Minibinder design against a Microviridae nonstructural protein

The target was a nonstructural protein from Microviridae sp.

Target sequence: MLKFMYAIYDQATQAWLEPFCQDTDAAAERQFLNVISNVELMRNAPADFDLYVIGTFSTRDGTISAKETVQKVVNGLSLVQAHNQRIAHENAQVGDVSSVQSGSESRDTTL

Starting binder sequence: SVRIETFTEEARDDDGRRYLATVEFIRDEDDPDDDPLVALILRSLDSDEPDLTVGQRLSDVRDGPAFFFRGDALYARVDGREFRVLKNASLLQ

Computed backbone of the complex, before any changes:
Amino acid sequence: MLKFMYAIYDQATQAWLEPFCQDTDAAAERQFLNVISNVELMRNAPADFDLYVIGTFSTRDGTISAKETVQKVVNGLSLVQAHNQRIAHENAQVGDVSSVQSGSESRDTTL
Amino acid sequence: SVRIETFTEEARDDDGRRYLATVEFIRDEDDPDDDPLVALILRSLDSDEPDLTVGQRLSDVRDGPAFFFRGDALYARVDGREFRVLKNASLLQ
């Protein structure tokens, strides 16, 4: 089975971190966000880090195919900001529902 | 070995901004039953914004949020915008 290979590029040191495999860019972004959140240096300066797709890996025979030109998927700060905006939007929607319900006695509200 | 089929077309977002859409289908030539990978790169023709990218499995196109068919055309949804990335993708269905 083919998988995409990704690597994080550190702009400040001009070096690549160790590569990893995922089936989708969405899964790789989730992993990138998790790494940013759990590594102090990256958490403090997410703009210095970029996620790239660099090739493919075969789980059938262990072969690697490098991309001729690596492709940036997302910047670390952009990813963190998009995540925070999504959380803020979800919290605002919950707050709106709570405000409606809190203005009266028990009511049957259909979701 | 890996085989890459590449298709390139002009695409537009909902606001009419122009992009060069490159779609790659990445297959294992030695396992024809393996599920191919699909990669999209959208490069703006009208600005110097960063490229937009989407990668997933071909089988996920029906159930995934990133690619979908509308008639014979392949579309992509990236950052809440829809792009027609291949005018005729019937052979890929």
């Amino acid at each position: 089975m083919l998988k995409f290979m990704y690597a994080i590029y550190d702009q400040a040191t001009q070096a690549w971190l160790e590569p990893f495999c995922q089936d989708t860019d969405a899964a790789a972004e989730r992993q990138f966000l998790n790494v940013i959140s759990n590594v102090e240096l990256m958490r403090n300066a997410p703009a210095d880090f970029d996620l790239y797709v660099i090739g493919t890996f075969s789980t059938r025979d262990g072969t690697i195919s490098a991309k001729e030109t690596v492709q940036k998927v997302v910047n670390g700060l952009s990813l963190v900001q998009a995540h925070n905006q999504r959380i803020a939007h979800e919290n605002a929607q919950v707050g709106d529902v709570s405000s409606v319900q809190s203005g009266s006695e028990s009511r049957d509200t259909t979701l | 070995s890996v085989r890459i089929e590449t298709f390139t077309e002009e695409a537009r977002d909902d606001d009419g901004r122009r992009y060069l859409a490159t779609v790659e289908f990445i297959r294992d030539e030695d396992d024809p039953d393996d599920d191919p990978l699909v990669a999209l790169i959208l490069r703006s023709l009208d600005s110097d914004e960063p490229d937009l990218t989407v990668g997933q499995r071909l089988s996920d196109v029906r159930d995934g949020p990133a690619f979908f068919f509308r008639g014979d055309a392949l579309y992509a949804r990236v950052d809440g915008r829809e792009f027609r990335v291949l005018k005729n993708a019937s052979l890929l269905q």

All structures and binding outcomes described here were computed by a model, and none was measured.

Round 1 checked E24Q/G55W in silico, and it looked like a downgrade from the starting design. The binder's Glu24 had formed a salt bridge with target Lys67, and its Gly55 had hydrogen bonded through the backbone to target Asp25. The variant could not be placed reliably on the target. The lost charge or the large tryptophan ring may have been responsible, and the starting sequence remained the working design.

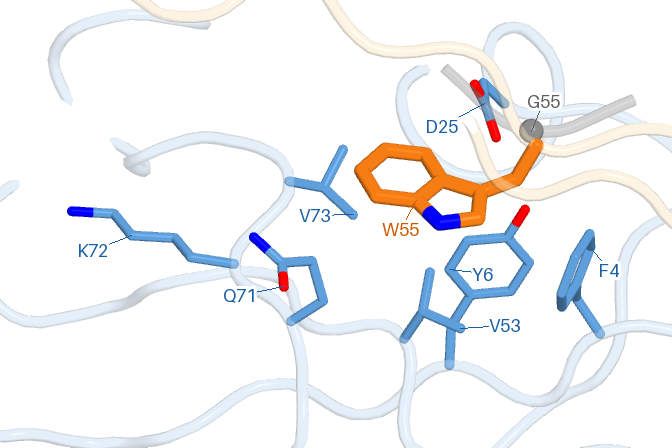
G55W is shown near target Phe4, Asp25 and Val53, with the old side chain in gray, the new one in orange and target residues in blue. Dashes in these pictures mark polar contacts in a single prediction; the text goes by what most predictions agree on, which may be fewer bonds.

Round 2 gave the binder D31G/L37N, and it was predicted to bind far worse. Binder Asp31, in a loop, had only grazed target Arg60, whereas Leu37, in the binder's third strand, had rested against target Leu2, Lys3 and Phe4. No dependable complex emerged. Putting a polar amide on that largely hydrophobic patch seemed the likelier cause, though neither replacement was isolated.

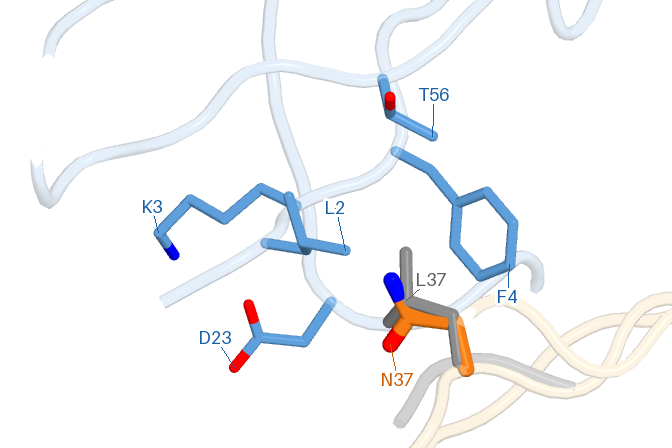
L37N is laid onto the earlier design's pose beside target Leu2, Lys3 and Phe4.

For the L37D variant in round 3, the modelled interface bound far worse. The leucine's packing against target Leu2, Lys3 and Phe4 gave way to an uncertain placement of the whole binder. Aspartate is costly to bury away from water, so this single replacement suggested that the patch needed a nonpolar partner.

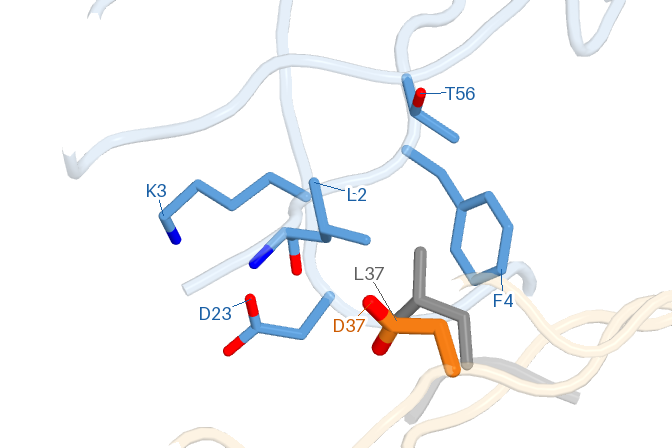
L37D is shown with target Leu2, Lys3, Phe4 and Asp23.

Round 4 tested D30Y/G55K computationally, and it looked like a large downgrade. Binder Asp30 had reached from a loop to pair with target Arg60, while Gly55 had bonded to target Asp25. Although lysine might seem a natural partner for that aspartate, the model found no convincing arrangement. Removing the loop's acid could have hurt, but its effect could not be separated from the lysine's.

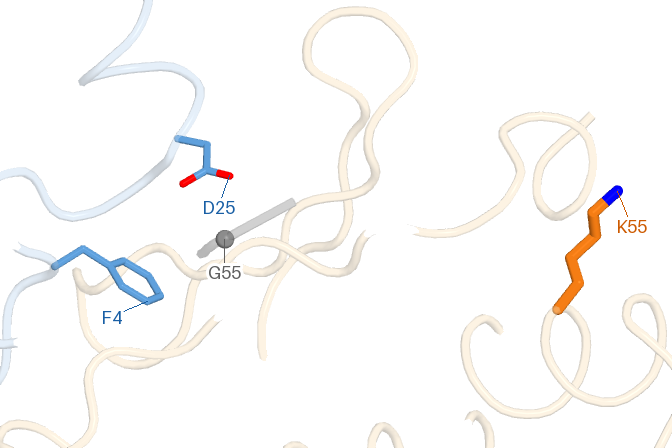
G55K is overlaid on the earlier design's pose near target Phe4 and Asp25.

With L37F/I41Q in round 5, the binder was expected to bind much worse. Both positions lay in its third strand, with Leu37 against target Leu2, Lys3 and Phe4, and Ile41 against target Gln71. The variant had no trustworthy pose. Phenylalanine kept position 37 hydrophobic, so its rigid ring may have fitted poorly, although the glutamine could also have contributed.

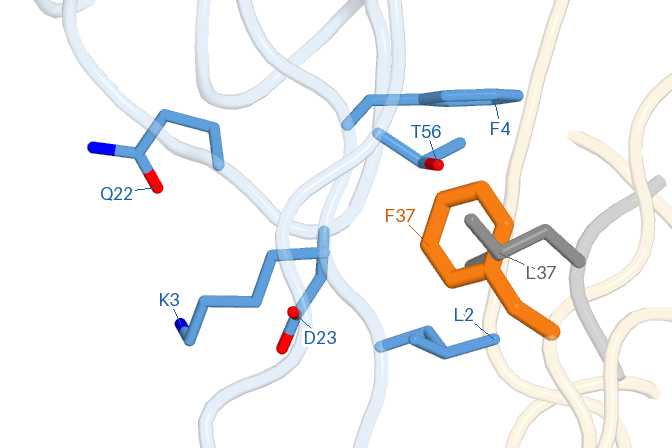
L37F is shown among target Leu2, Lys3, Phe4 and Thr56.

For G55Y in round 6, the predicted interface bound better. The new tyrosine, in the binder's fourth strand, kept glycine's backbone hydrogen bonds to target Asp25. It also packed against target Phe4, Asp25, Val53 and Gln71 and hydrogen bonded to Lys67. The gain plausibly came from a ring that covered exposed nonpolar surface while offering a polar tip.

The binder shifted as well. Its Arg57 gained a backbone hydrogen bond with target Asp23, and its Ile26 moved from target Thr56 to Phe4. In exchange, binder Glu24 lost its salt bridge, Ala39 left target Phe4, and binder Asp60 approached the like-charged target Asp23. G55Y was carried into the working design.

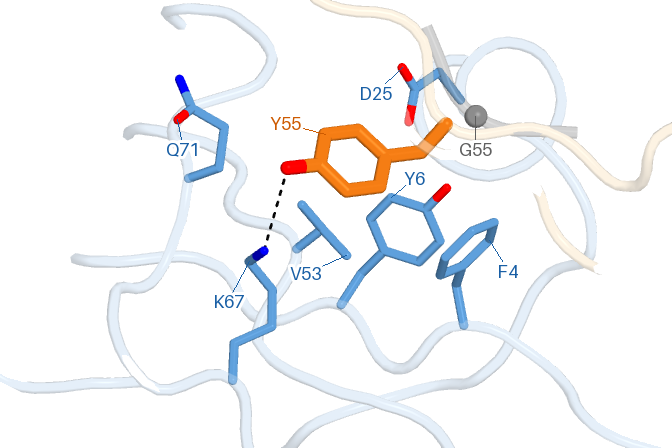
G55Y is shown with target Phe4, Asp25, Val53, Lys67 and Gln71.

Round 7 checked A39R in silico, and it came out as a large downgrade. Ala39, in the binder's third strand, had no lasting target contact in the working design, and the arginine variant could not be positioned with confidence. Lost contacts therefore explained little. One possibility was that the long, charged side chain lacked room.

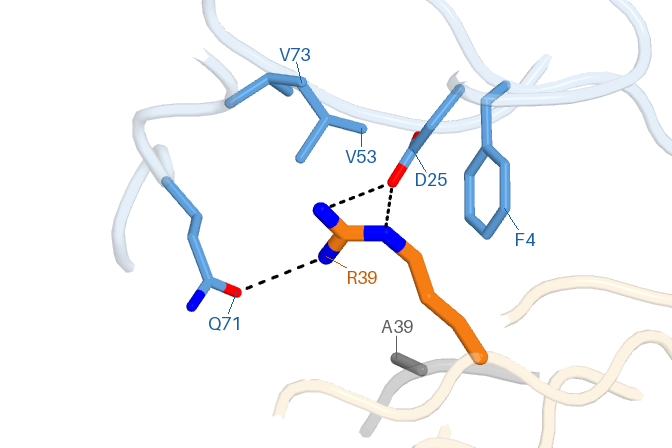
A39R is shown near target Phe4, Asp25, Val53 and Gln71.

Given Y55G/D63N in round 8, the binder was predicted to bind worse. Glycine retained the backbone bonds to target Asp25 but gave up the tyrosine's packing and its hydrogen bond to target Lys67. In a binder loop, Asp63 had formed a salt bridge with target Arg30, whereas the neutral asparagine found no steady partner. The pose shifted and binder Glu24 regained target Lys67, apparently without making up for the combined losses.

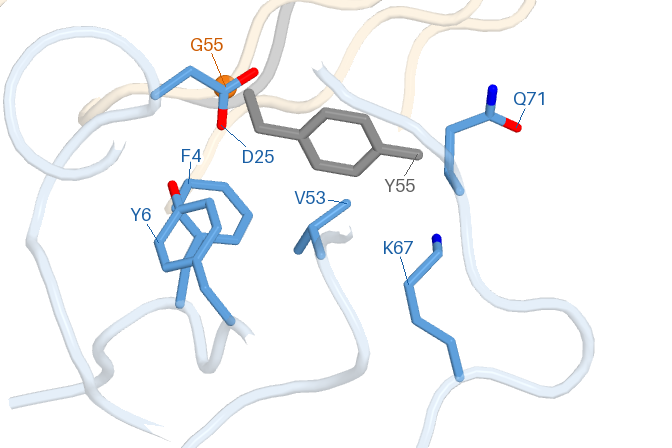
Y55G is shown beside target Phe4, Asp25, Val53 and Lys67.

For A39R/I41T in round 9, computed binding was far worse. Neither of these third-strand binder positions had been in steady contact with the target, and the variant yielded no reliable complex. Arginine alone had done similar damage in round 7, so the result said little about threonine.

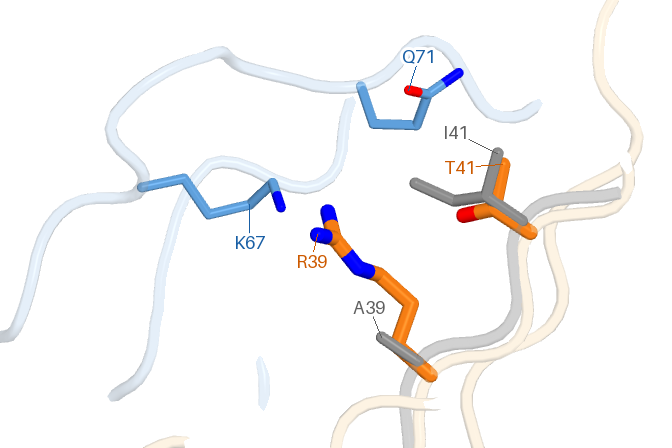
A39R/I41T is laid onto the earlier design's pose near target Lys67 and Gln71.

Round 10 modelled I41T/D46E, and it looked like an upgrade. Neither binder position, 41 in the third strand or 46 in a loop, held a steady target contact before or after. Threonine made the strand surface more polar and glutamate lengthened an acidic side chain, but the contacts did not explain the gain or show which mattered. Both joined Tyr55 in the working design.

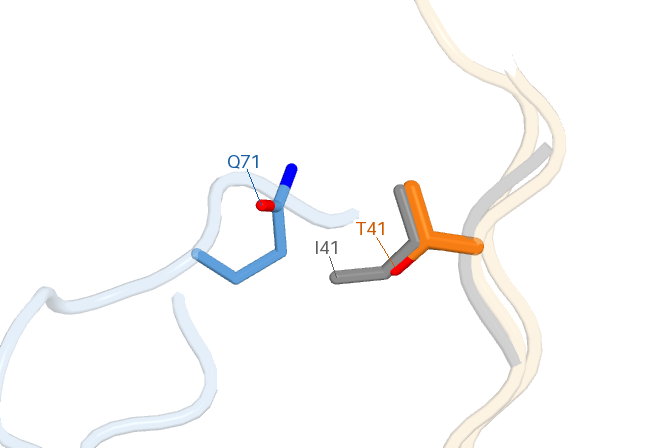
I41T is shown with target Gln71.

Round 11 gave the binder I26V/V38H, and it was expected to bind far worse. Ile26, in its second strand, had lightly brushed target Leu2, Phe4 and Thr56, and Val38, in its third, had just reached Phe4. No credible pose remained. Shortening one hydrophobic side chain and making another polar may have disturbed the binder's own sheet, since such faint contacts hardly accounted for the drop.

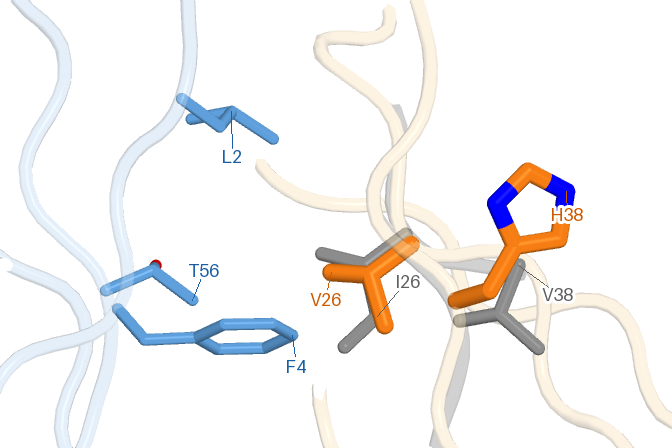
I26V/V38H is shown near target Leu2, Phe4 and Thr56.

For A39R in round 12, now on the design carrying Thr41, Glu46 and Tyr55, the modelled interface bound far worse. The alanine had again lacked a stable target contact, and arginine again left the binder's placement unresolved. The replacements from round 10 had evidently not relieved the difficulty.

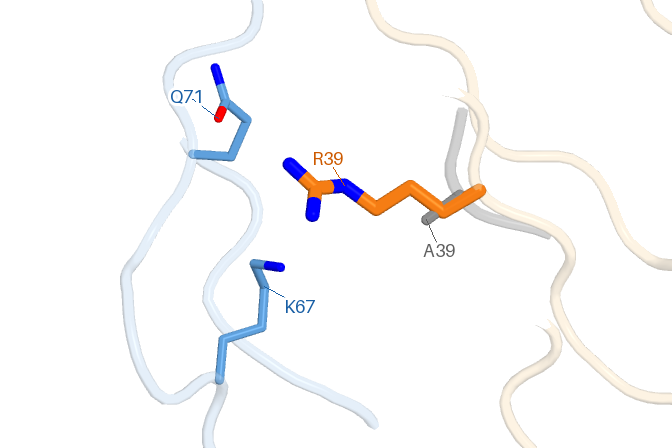
A39R is superimposed on the earlier design's pose beside target Lys67 and Gln71.

Round 13 tested R27Y in silico, and it looked like a steep downgrade. This position in the binder's second strand only skimmed target Leu2, whether arginine or tyrosine. Elsewhere, binder Tyr55 lost its contacts with target Lys67, and Arg57 lost its backbone bond to target Asp23, while binder Glu24 and Asp31 picked up target Lys67 and Arg60, respectively. The harm may thus have been indirect, arising from how the sheet sat on the target.

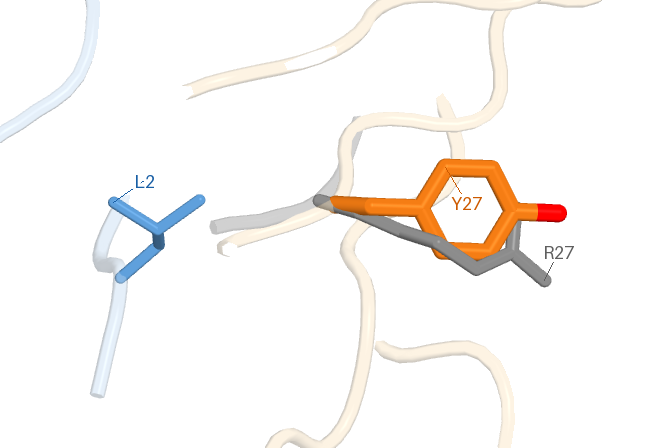
R27Y is shown next to target Leu2.

With Q56M in round 14, the binder was predicted to bind much worse. Methionine lay against target Thr24 just as the fourth-strand glutamine had, but the neighbouring binder Tyr55 lost its hydrogen bond and packing with target Lys67. A polar amide may have suited the polar surroundings of Thr24 better, although the local contact alone did not explain the size of the loss.

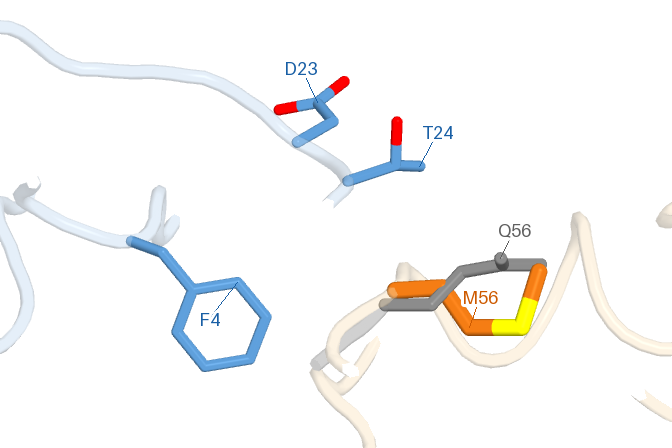
Q56M is shown with target Phe4, Asp23 and Thr24.

For the Y55G/F69L variant in round 15, predicted binding was far worse. Binder position 55 kept its backbone bonds to target Asp25 but lost its side-chain contacts with Phe4, Asp25, Val53, Lys67 and Gln71. Binder Arg57 also lost its backbone bond to target Asp23. Position 69, in the binder's fifth strand, made no steady target contact in either form, so any effect there was probably on the fold.

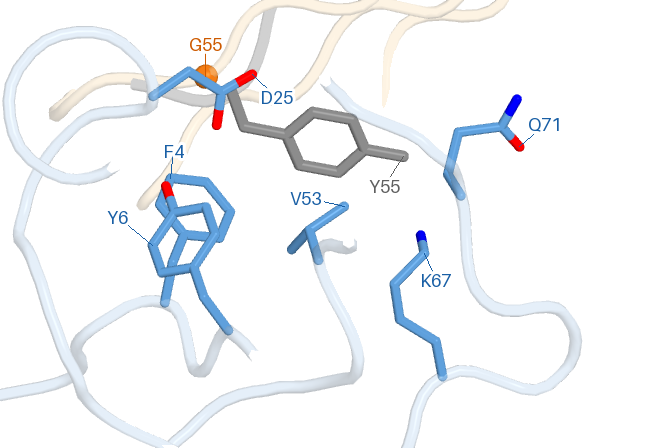
Y55G is shown near target Phe4, Val53, Lys67 and Gln71.

Round 16 checked Y55G alone by computation, and it looked like a large downgrade. The backbone bonds to target Asp25 survived, but the ring's packing and the hydrogen bond to target Lys67 disappeared. Binder Glu24, Ile26 and Ala39 recovered their original contacts with target Lys67, Thr56 and Phe4, respectively. This isolated the tyrosine's value in the working design and suggested that those contacts were a poor substitute for it.

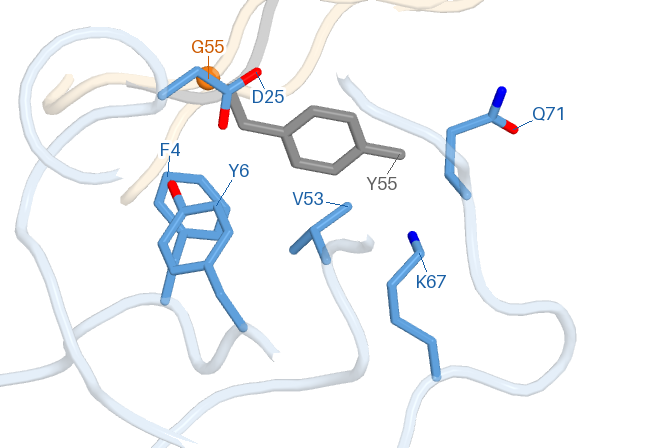
Y55G is shown among target Phe4, Tyr6, Asp25, Val53 and Lys67.

Given I26V/D63A in round 17, the binder was expected to bind far worse. Its Ile26 had made only glancing contact with target Leu2, Phe4 and Thr56, while its Asp63 had leaned on target Ala26 and paired with Arg30. The variant had no dependable placement. Alanine could not keep that salt bridge, and valine offered less hydrophobic bulk. Both positions had featured in earlier losses, but neither had been changed alone.

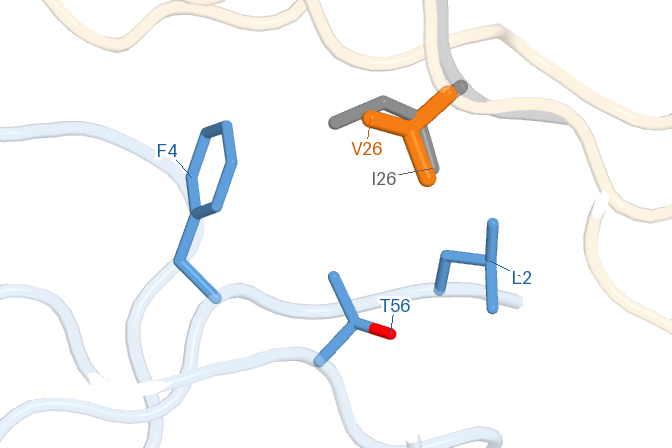
I26V is shown beside target Leu2, Phe4 and Thr56.

For A39R/Y55G in round 18, the modelled interface bound better. Where alanine had made no steady contact, binder Arg39 formed a salt bridge with target Asp25 and packed against Val53. Binder Gly55 gave up the tyrosine's side-chain contacts but kept the backbone bonds to Asp25. Binder Glu24 also regained target Lys67, Thr41 hydrogen bonded to target Gln71, and Val2 settled against target Ser65.

Each replacement alone had been predicted to be far worse on this same working design, in rounds 12 and 16. The likely explanation was that Arg39 and Tyr55 competed for the space over target Asp25 and Val53. Removing the ring would have let arginine lay its aliphatic stem on the valine and bring its charge to the aspartate. The pair was carried into the working design.

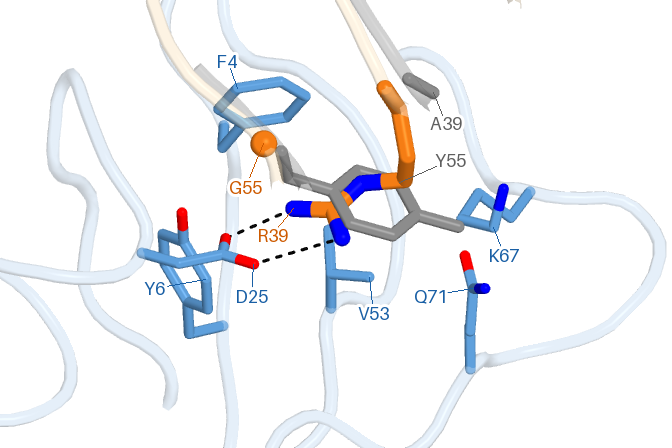
A39R/Y55G is shown with target Phe4, Asp25, Val53, Lys67 and Gln71.

Round 19 checked D31E/L37I in silico, and it looked like a large downgrade. Binder Glu31 reached further than aspartate had, turning a faint touch on target Arg60 into packing and a salt bridge, and bonding to the backbone of target Met1. Binder Ile37, however, retained only target Phe4, losing Leu2 and Lys3, and binder Arg57 lost its packing and backbone bond with target Asp23. Isoleucine branches closer to the backbone than leucine and may have fitted the patch poorly, though neither replacement was tested separately. Both were dropped.

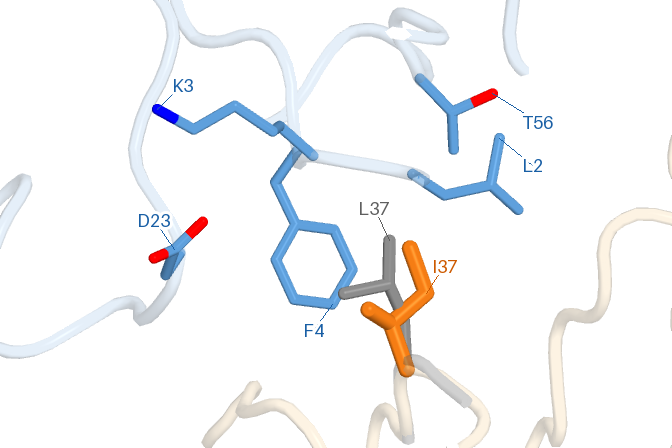
L37I is shown near target Leu2, Lys3, Phe4 and Asp23.

The best design was the one from round 18, which was predicted to bind far better than the start and had a confidently modelled interface. It carried A39R/I41T/D46E, with position 55 back at its original glycine.

Final binder sequence: SVRIETFTEEARDDDGRRYLATVEFIRDEDDPDDDPLVRLTLRSLESDEPDLTVGQRLSDVRDGPAFFFRGDALYARVDGREFRVLKNASLLQ

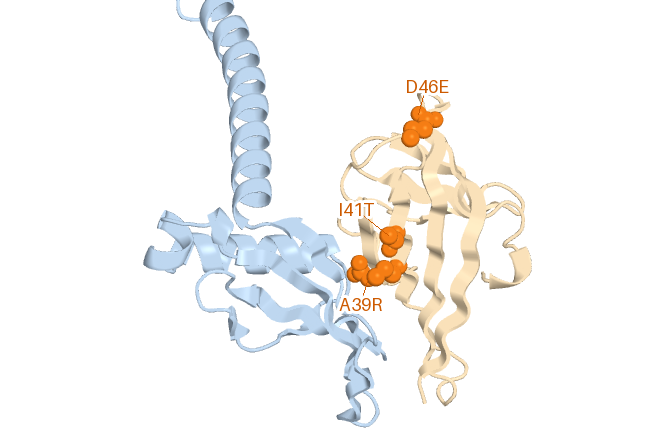
The whole final complex is shown with the target in pale blue, the binder in pale orange and the side chains of A39R/I41T/D46E as orange spheres.

Overall, the predictions favored leucine at binder position 37, against target Leu2, Lys3 and Phe4. Aspartate there was heavily penalized, as were the paired replacements that included asparagine, phenylalanine or isoleucine, so shape probably mattered along with hydrophobicity. They also favored one large side chain over target Asp25 and Val53. Binder Tyr55 with Ala39 served, and Arg39 with Gly55 served better, while having both large residues or neither was disfavored.

Along the binder's fourth strand, the preferred design had backbone hydrogen bonds from Gly55 and Arg57 to target Asp25 and Asp23, a salt bridge from Arg57 to Asp23, and the polar Gln56 against target Thr24. Binder Thr41 and Thr53 met target Gln71, and binder Val2 covered target Leu2 and Ser65. Acidic binder residues matched the surrounding basic ones on the target: Glu24 with Lys67, Asp28 and Asp30 with Arg60, and Asp63 with Arg30. The individual worth of those salt bridges was never isolated, nor was that of Thr41 or Glu46.

The predictions argued against R27Y and Q56M and, less directly, against disturbing binder Ile26 and Val38, even though these two had little contact with the target. They also favored judging positions 39 and 55 together, because a replacement rejected three times became useful once its neighbour on the sheet was made small.